Biochemist: The target is a WYL domain-containing protein from Sphingomonadaceae, and the binder is a nanobody.

Target: MPAVSQSYLALALALESRTPLRCRYGGHERVICPIILGHRGGEEMALVYQVAGDTSGGPLAEPQWKCLRVSQVRDLALADAAWVSGRAHTQLQHCVATVDYDVDPASRYAPRRSLGDLRDAG

Starting nanobody: QVQLVESGGGLVQAGGSLRLSCAASGFTSSIVFGYWYRQAPGKEREWVAAILGLSGSTEYADSVKGRFTISRDNAKNTVYLQMNSLKPEDTAVYYCYVLSRGRYWGQGTQVTVSA

Predicted starting complex, target first:
Amino acid sequence: MPAVSQSYLALALALESRTPLRCRYGGHERVICPIILGHRGGEEMALVYQVAGDTSGGPLAEPQWKCLRVSQVRDLALADAAWVSGRAHTQLQHCVATVDYDVDPASRYAPRRSLGDLRDAG
Amino acid sequence: QVQLVESGGGLVQAGGSLRLSCAASGFTSSIVFGYWYRQAPGKEREWVAAILGLSGSTEYADSVKGRFTISRDNAKNTVYLQMNSLKPEDTAVYYCYVLSRGRYWGQGTQVTVSA
């Protein structure tokens, strides 16, 4: 079964539609923009741009890239926030080893699925 | 196969209420995001409300906050829009839009609010 978790599907559709989300992760409330989704070692992974909330190191001072294990994302909800795709990558990301989706249509990670796969079904 | 059918539109006087339904048929997976949009004559289609199926979390356009409530019934694969305190400027064709393992638009249902 090509099943993914409900959280992964919601994150993928949020990435495609550029819909910011809020969640709890590591016990902290976060507002995130999912940027790259896929897998690492069979585990669902999300590279997100966190635009509000807290981190393990304290309150967020400015938007930051975060690597999330999707299985540890809790309380996913819509956020009243503007989408931010983040700054262009200056170094290769290693959060997501096998990339399924990338918000950047010119992705350098050879995403296995196009953004249109979510939009054009049906 | 896969189809969204809106219902519940009609003619109502200002201050009245209507409840729109958007029933998804032929879906093999649950609704992940549900949306209502509307389009008045001569205007661009505009977003009205959104719901995340997983949590029931909602968001609304400022013009409808406090008057409209989006909801869903996951067992019936149905999204609803309860519209209260209707105003003539709410007159539009209302469209359901659903994201699941695909994206789907309904055909639209007319809502007309008379003064």

How does it sit?

Structural biologist: Every structure and outcome here is a computed prediction rather than a measurement. Numbering runs sequentially along each chain, without an antibody scheme. In CDR1, Val32 and Phe33 cover a hydrophobic patch around the target's helical Ala10 and Leu13. CDR2 follows the target's Leu76 to Asp80 loop, with Leu52 against it and Ser55 and Ser57 hydrogen-bonding to its backbone. CDR3 reaches target Leu13, Arg119 and Ala121. This is our first baseline.

Biochemist: Would L99R be expected to raise or lower binding?

Structural biologist: Raise it greatly, most likely. Leu99 in CDR3 rests on target Leu13. Arginine keeps that contact and adds a salt bridge to Glu16, so its long stem and charged tip appear to suit this edge of the patch. It joins the baseline.

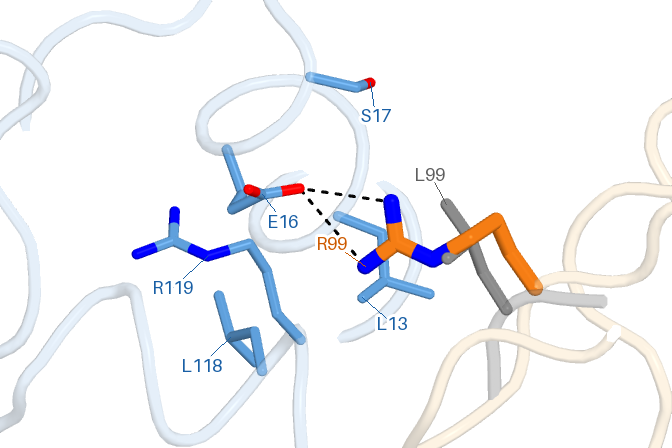
L99R near target Leu13 and Glu16, with the old side chain gray, the new one orange and target residues blue. The close-ups each come from a single predicted structure, whose polar contacts are dashed; the description keeps to bonds found in a majority of the models.

Biochemist: If I introduce L52N and S57R, does predicted binding go down?

Structural biologist: Yes, predicted binding drops sharply. Leu52 lies against target residues 76 to 78, and Ser57 bonds to Leu78's backbone. The variant has no reliable pose, so lost hydrophobic contact and crowding by arginine are only guesses.

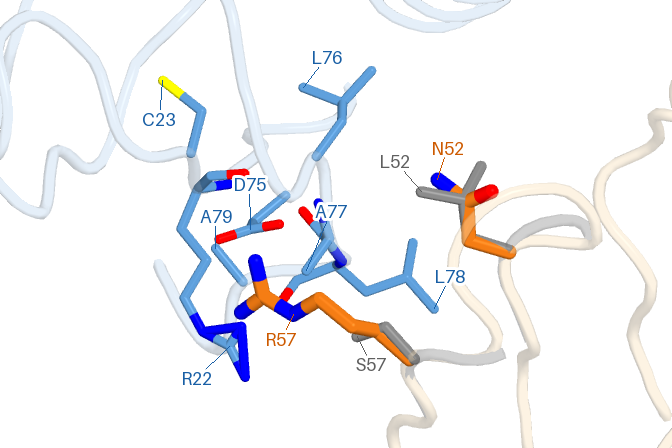
L52N and S57R, laid onto the earlier pose, near target Leu76, Ala77 and Leu78.

Biochemist: With S55D and R99Y as the only differences, would modelled binding stay the same?

Structural biologist: No, it is predicted to fall steeply, and the pose becomes uncertain. Tyrosine cannot reproduce the salt bridge to target Glu16, while aspartate puts charge where Ser55 bonds to Leu76's backbone. Either could matter.

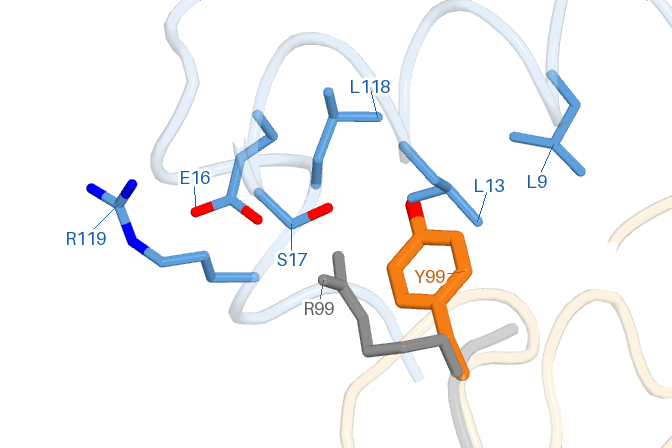
R99Y, laid onto the earlier pose, near target Leu13 and Glu16.

Biochemist: What happens to predicted affinity with L52A?

Structural biologist: Modelled affinity falls a long way, with no dependable pose. Alanine's methyl group probably cannot fill the space Leu52 occupies against target Leu76, Ala77 and Leu78.

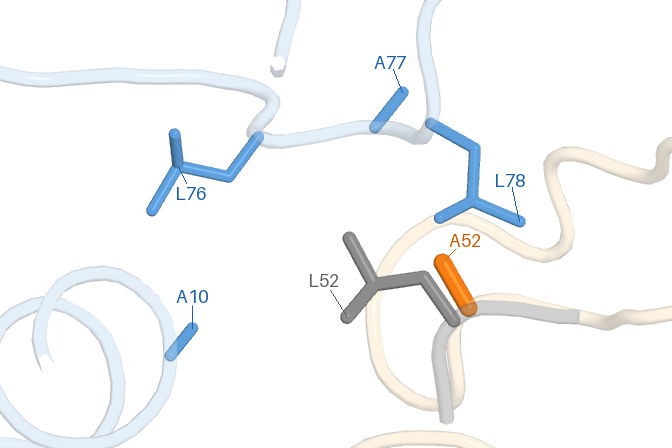
L52A beside target Leu76, Ala77 and Leu78.

Biochemist: What's the likely effect of I51V with G53S?

Structural biologist: Likely a gain in predicted binding, and both enter the baseline. Position 51 only grazes target Leu78 before and after, and 53 has no stable contact either way. The contacts don't explain it; the pair might help shape CDR2.

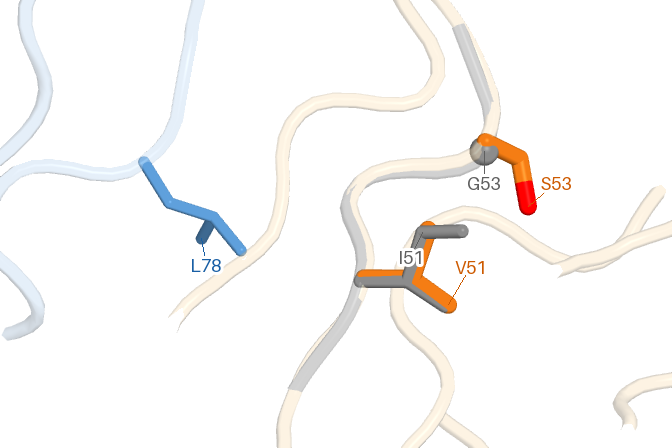
I51V and G53S with target Leu78.

Biochemist: Should F33L and S100T go into affinity maturation?

Structural biologist: No, they seem to undermine predicted binding badly. Phe33 spans target Ala10, Leu13, Leu21 and Leu78, whereas leucine just brushes Leu13 and Leu78. Position 100 stays marginal, and new polar contacts elsewhere don't compensate. I suspect the lost ring, though it isn't isolated.

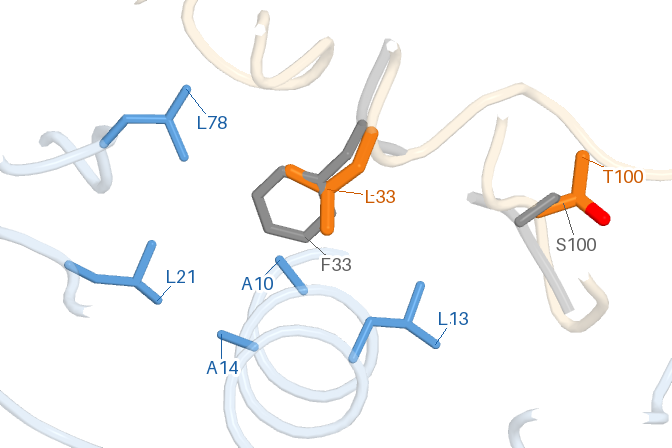
F33L and S100T with target Ala10, Leu13, Leu21 and Leu78.

Biochemist: Would T58R with E59Q be expected to raise or lower binding?

Structural biologist: Lower it considerably, the prediction says. Position 58 hardly meets the target either way. Gln59 removes the like-charge pairing with target Asp80 and bonds to Ala79's backbone, but loses Glu59's packing on both. Relieving that repulsion apparently isn't enough in this pair.

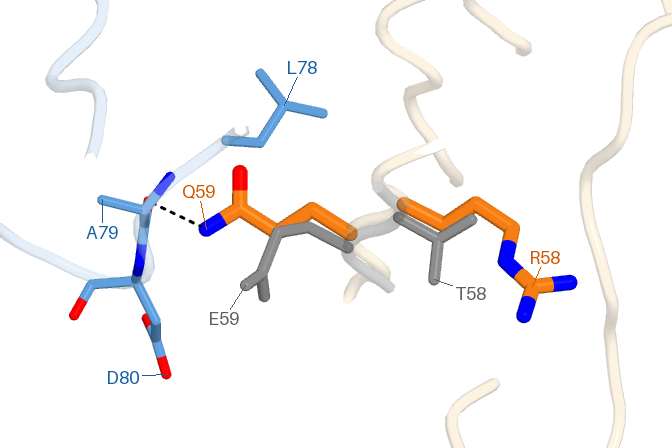
E59Q and T58R beside target Leu78, Ala79 and Asp80.

Biochemist: And if I introduce S57W, does computed binding drop?

Structural biologist: Yes, heavily, in the prediction. Tryptophan lies against target Ala77 and Leu78, but the hydrogen bond to Leu78's backbone disappears, as does Glu59's packing. Despite new contacts elsewhere, the bulk seems to disturb CDR2's fit.

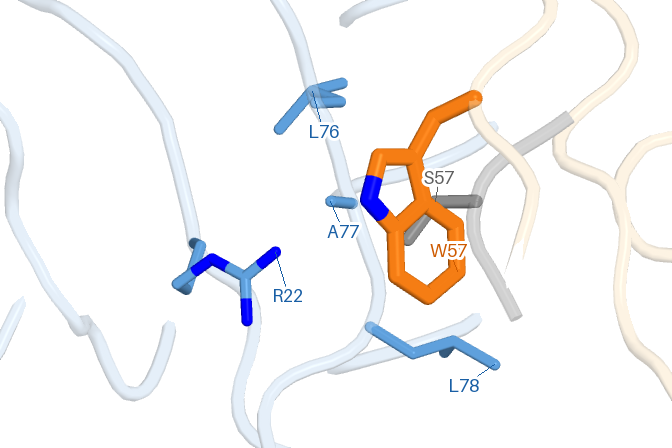
S57W near target Arg22, Ala77 and Leu78.

Biochemist: Would predicted binding hold with just L52I and G102V?

Structural biologist: No, a large decrease is expected. Of Leu52's three target partners, isoleucine keeps only Leu78. Val102 contacts target residues 120 to 122, but the backbone hydrogen bonds from Gly102 to Leu118 and Arg103 to Arg119 vanish. Branching near the backbone may suit neither position.

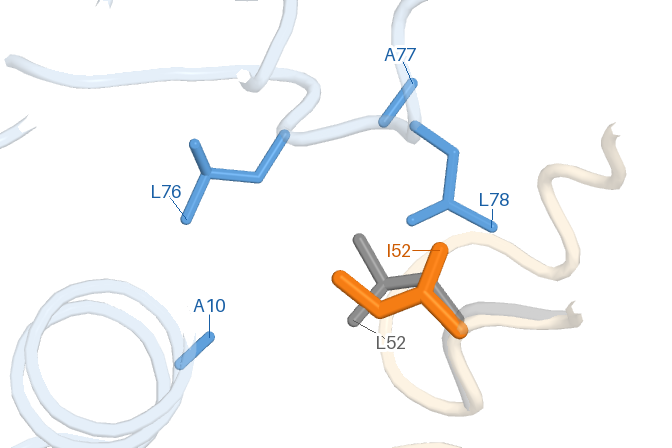
L52I beside target Leu76, Ala77 and Leu78.

Biochemist: What does T58N do to modelled affinity?

Structural biologist: Predicted affinity falls sharply. A faint touch on target Leu78 goes, along with Glu59's packing on Ala79 and Arg103's backbone pairing with Arg119. Threonine favors extended backbones, so it may support the interface indirectly.

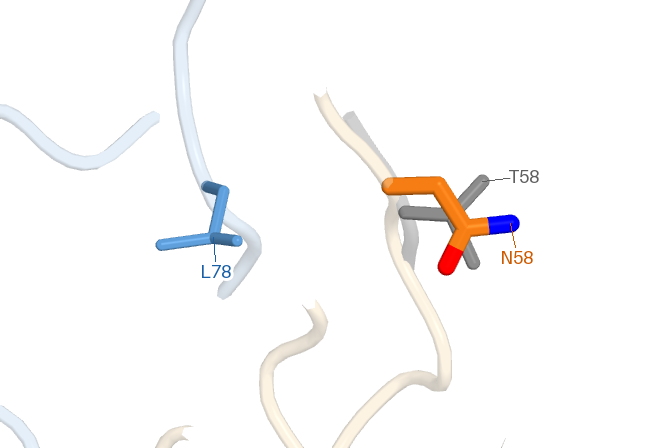
T58N with target Leu78.

Biochemist: What's the likely effect of V32Y?

Structural biologist: Likely a major loss in computed binding. Val32 nestles against target Leu9, Ala10 and Leu13, while tyrosine finds no lasting contact. The binder's Ile31 moves onto the helix, and Phe33, Leu52 and Arg99 each lose a contact. The ring is probably too large.

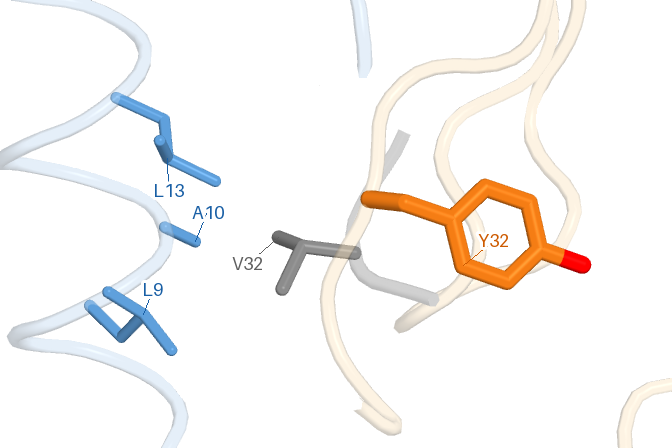
V32Y beside target Leu9, Ala10 and Leu13.

Biochemist: Do A50N and S100N belong in the maturation round?

Structural biologist: No, they look very damaging to modelled binding. Both positions merely skim target leucines before and after, yet Phe33 loses target Leu21, and Glu59 loses its packing on Ala79 and Asp80. The larger amides may nudge their neighbors out of place.

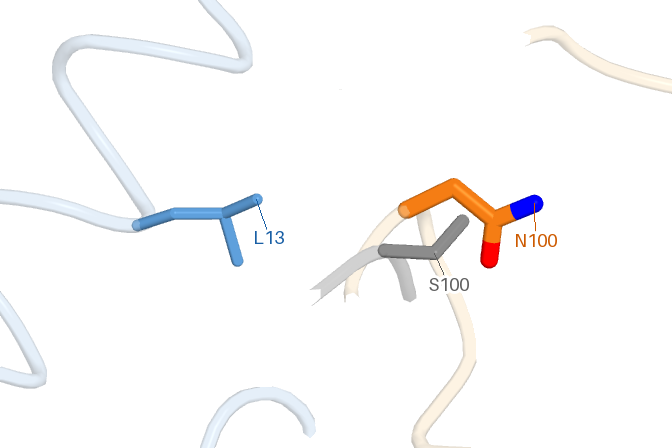
S100N with target Leu13.

Biochemist: Would S55N be expected to raise or lower binding?

Structural biologist: Lower it, most likely. Asparagine keeps serine's hydrogen bond to the backbone of target Leu76, so the contacts don't account for the decline. The smaller serine may simply fit better.

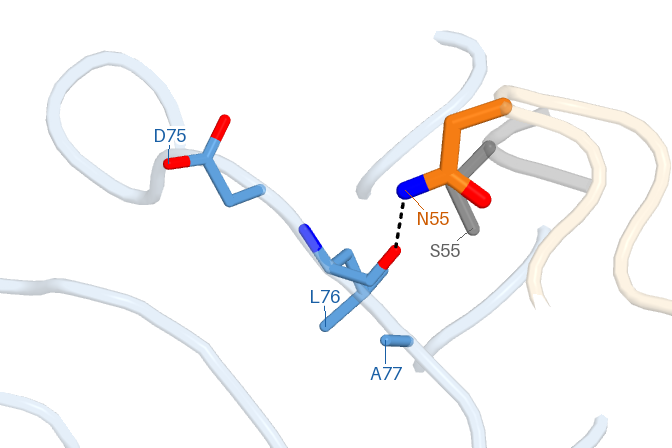
S55N near target Asp75, Leu76 and Ala77.

Biochemist: If I introduce L54R and R103K, does modelled binding go down?

Structural biologist: Yes, predicted binding plunges, leaving no trustworthy pose. Leu54 sits against target Gln6 and Leu76, where a charge may be unwelcome. Arg103 packs and hydrogen-bonds with target Arg119 despite their like charges, which lysine may not manage. I can't separate the two.

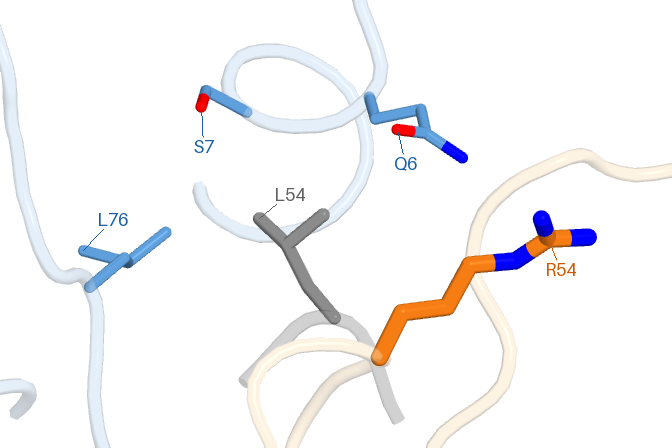
L54R, laid onto the earlier pose, near target Gln6, Ser7 and Leu76.

Biochemist: With L52G alone, would predicted binding remain the same?

Structural biologist: No, it is computed to decrease greatly, without a settled pose. Glycine removes the side chain that meets target residues 76 to 78 and may loosen CDR2. As with alanine, the lost packing probably matters.

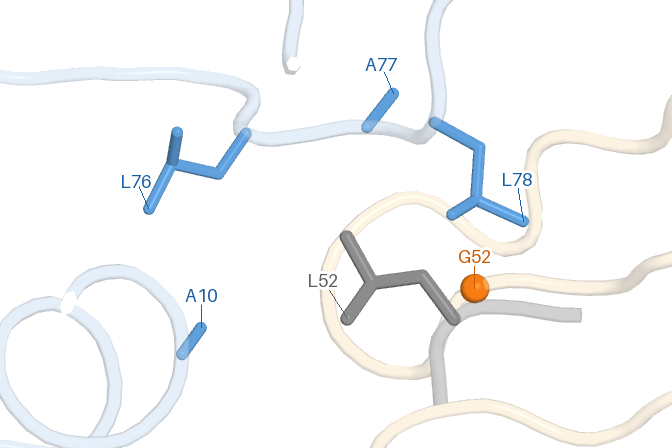
L52G beside target Leu76, Ala77 and Leu78.

Biochemist: What happens to computed affinity with R101L and G102N?

Structural biologist: Expected affinity falls steeply, and no clear pose emerges. Arg101 bonds to the backbone of target Met1 and Pro2, which leucine's side chain cannot do. Asparagine may also disturb Gly102's backbone pairing with target Leu118.

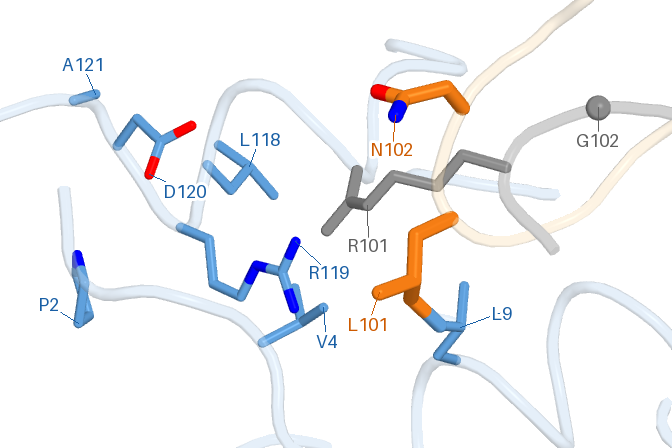
R101L and G102N near target Pro2, Leu118 and Arg119.

Biochemist: What's the likely effect of S100D?

Structural biologist: Likely a large loss in predicted binding, with the pose unresolved. Ser100 only grazes target Leu13 and Leu118, but a carboxylate beside those leucines could be costly. Threonine and asparagine also fared poorly, though in pairs, so space may be tight.

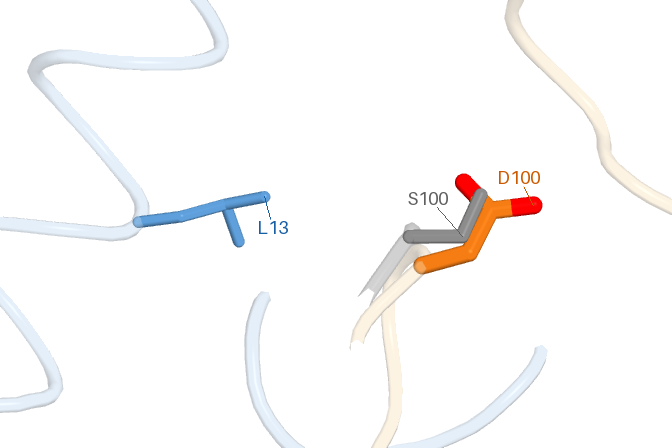
S100D, laid onto the earlier pose, with target Leu13.

Biochemist: Should L52W and R99Y go into affinity maturation?

Structural biologist: No, predicted binding suffers severely, and there is no convincing pose. Tryptophan may overfill Leu52's place against the target loop, while tyrosine gives up the charge that pairs Arg99 with target Glu16. Neither is isolated.

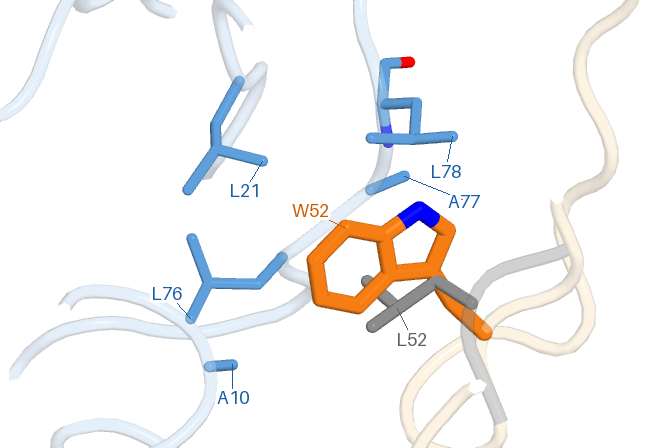
L52W near target Leu21, Leu76 and Leu78.

Biochemist: Which design comes out best overall?

Structural biologist: The one carrying L99R, I51V and G53S. It has a confidently modelled interface and is predicted to bind far better than the start.

Final nanobody: QVQLVESGGGLVQAGGSLRLSCAASGFTSSIVFGYWYRQAPGKEREWVAAVLSLSGSTEYADSVKGRFTISRDNAKNTVYLQMNSLKPEDTAVYYCYVRSRGRYWGQGTQVTVSA

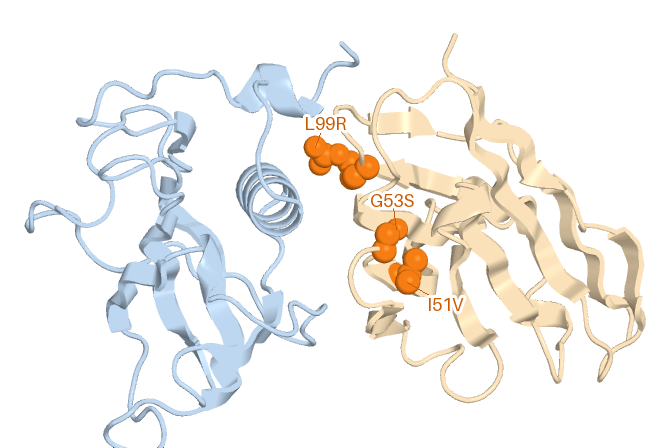
The final complex, with the target pale blue, the binder pale orange and side chains that differ from the start as orange spheres.

Biochemist: So what does this target want from a binder?

Structural biologist: The predictions favor closely fitted hydrophobic side chains with polar contacts around them. On the binder, that means a compact valine at 32 against the target helix, phenylalanine at 33 bridging target Leu13 and Leu78, and leucine at 52 against the loop. Small serines at 55 and 57 suit that loop's backbone, and arginine at 99 both covers target Leu13 and pairs with Glu16.

They also favor keeping Thr58, Ser100 and the Val51 and Ser53 pair, despite little direct contact. Leu54, Glu59, Arg101, Gly102 and Arg103 look worth preserving, though they were changed only in pairs. Avoid shrinking 52, putting large rings at 32 or 57, or placing an acid at 100.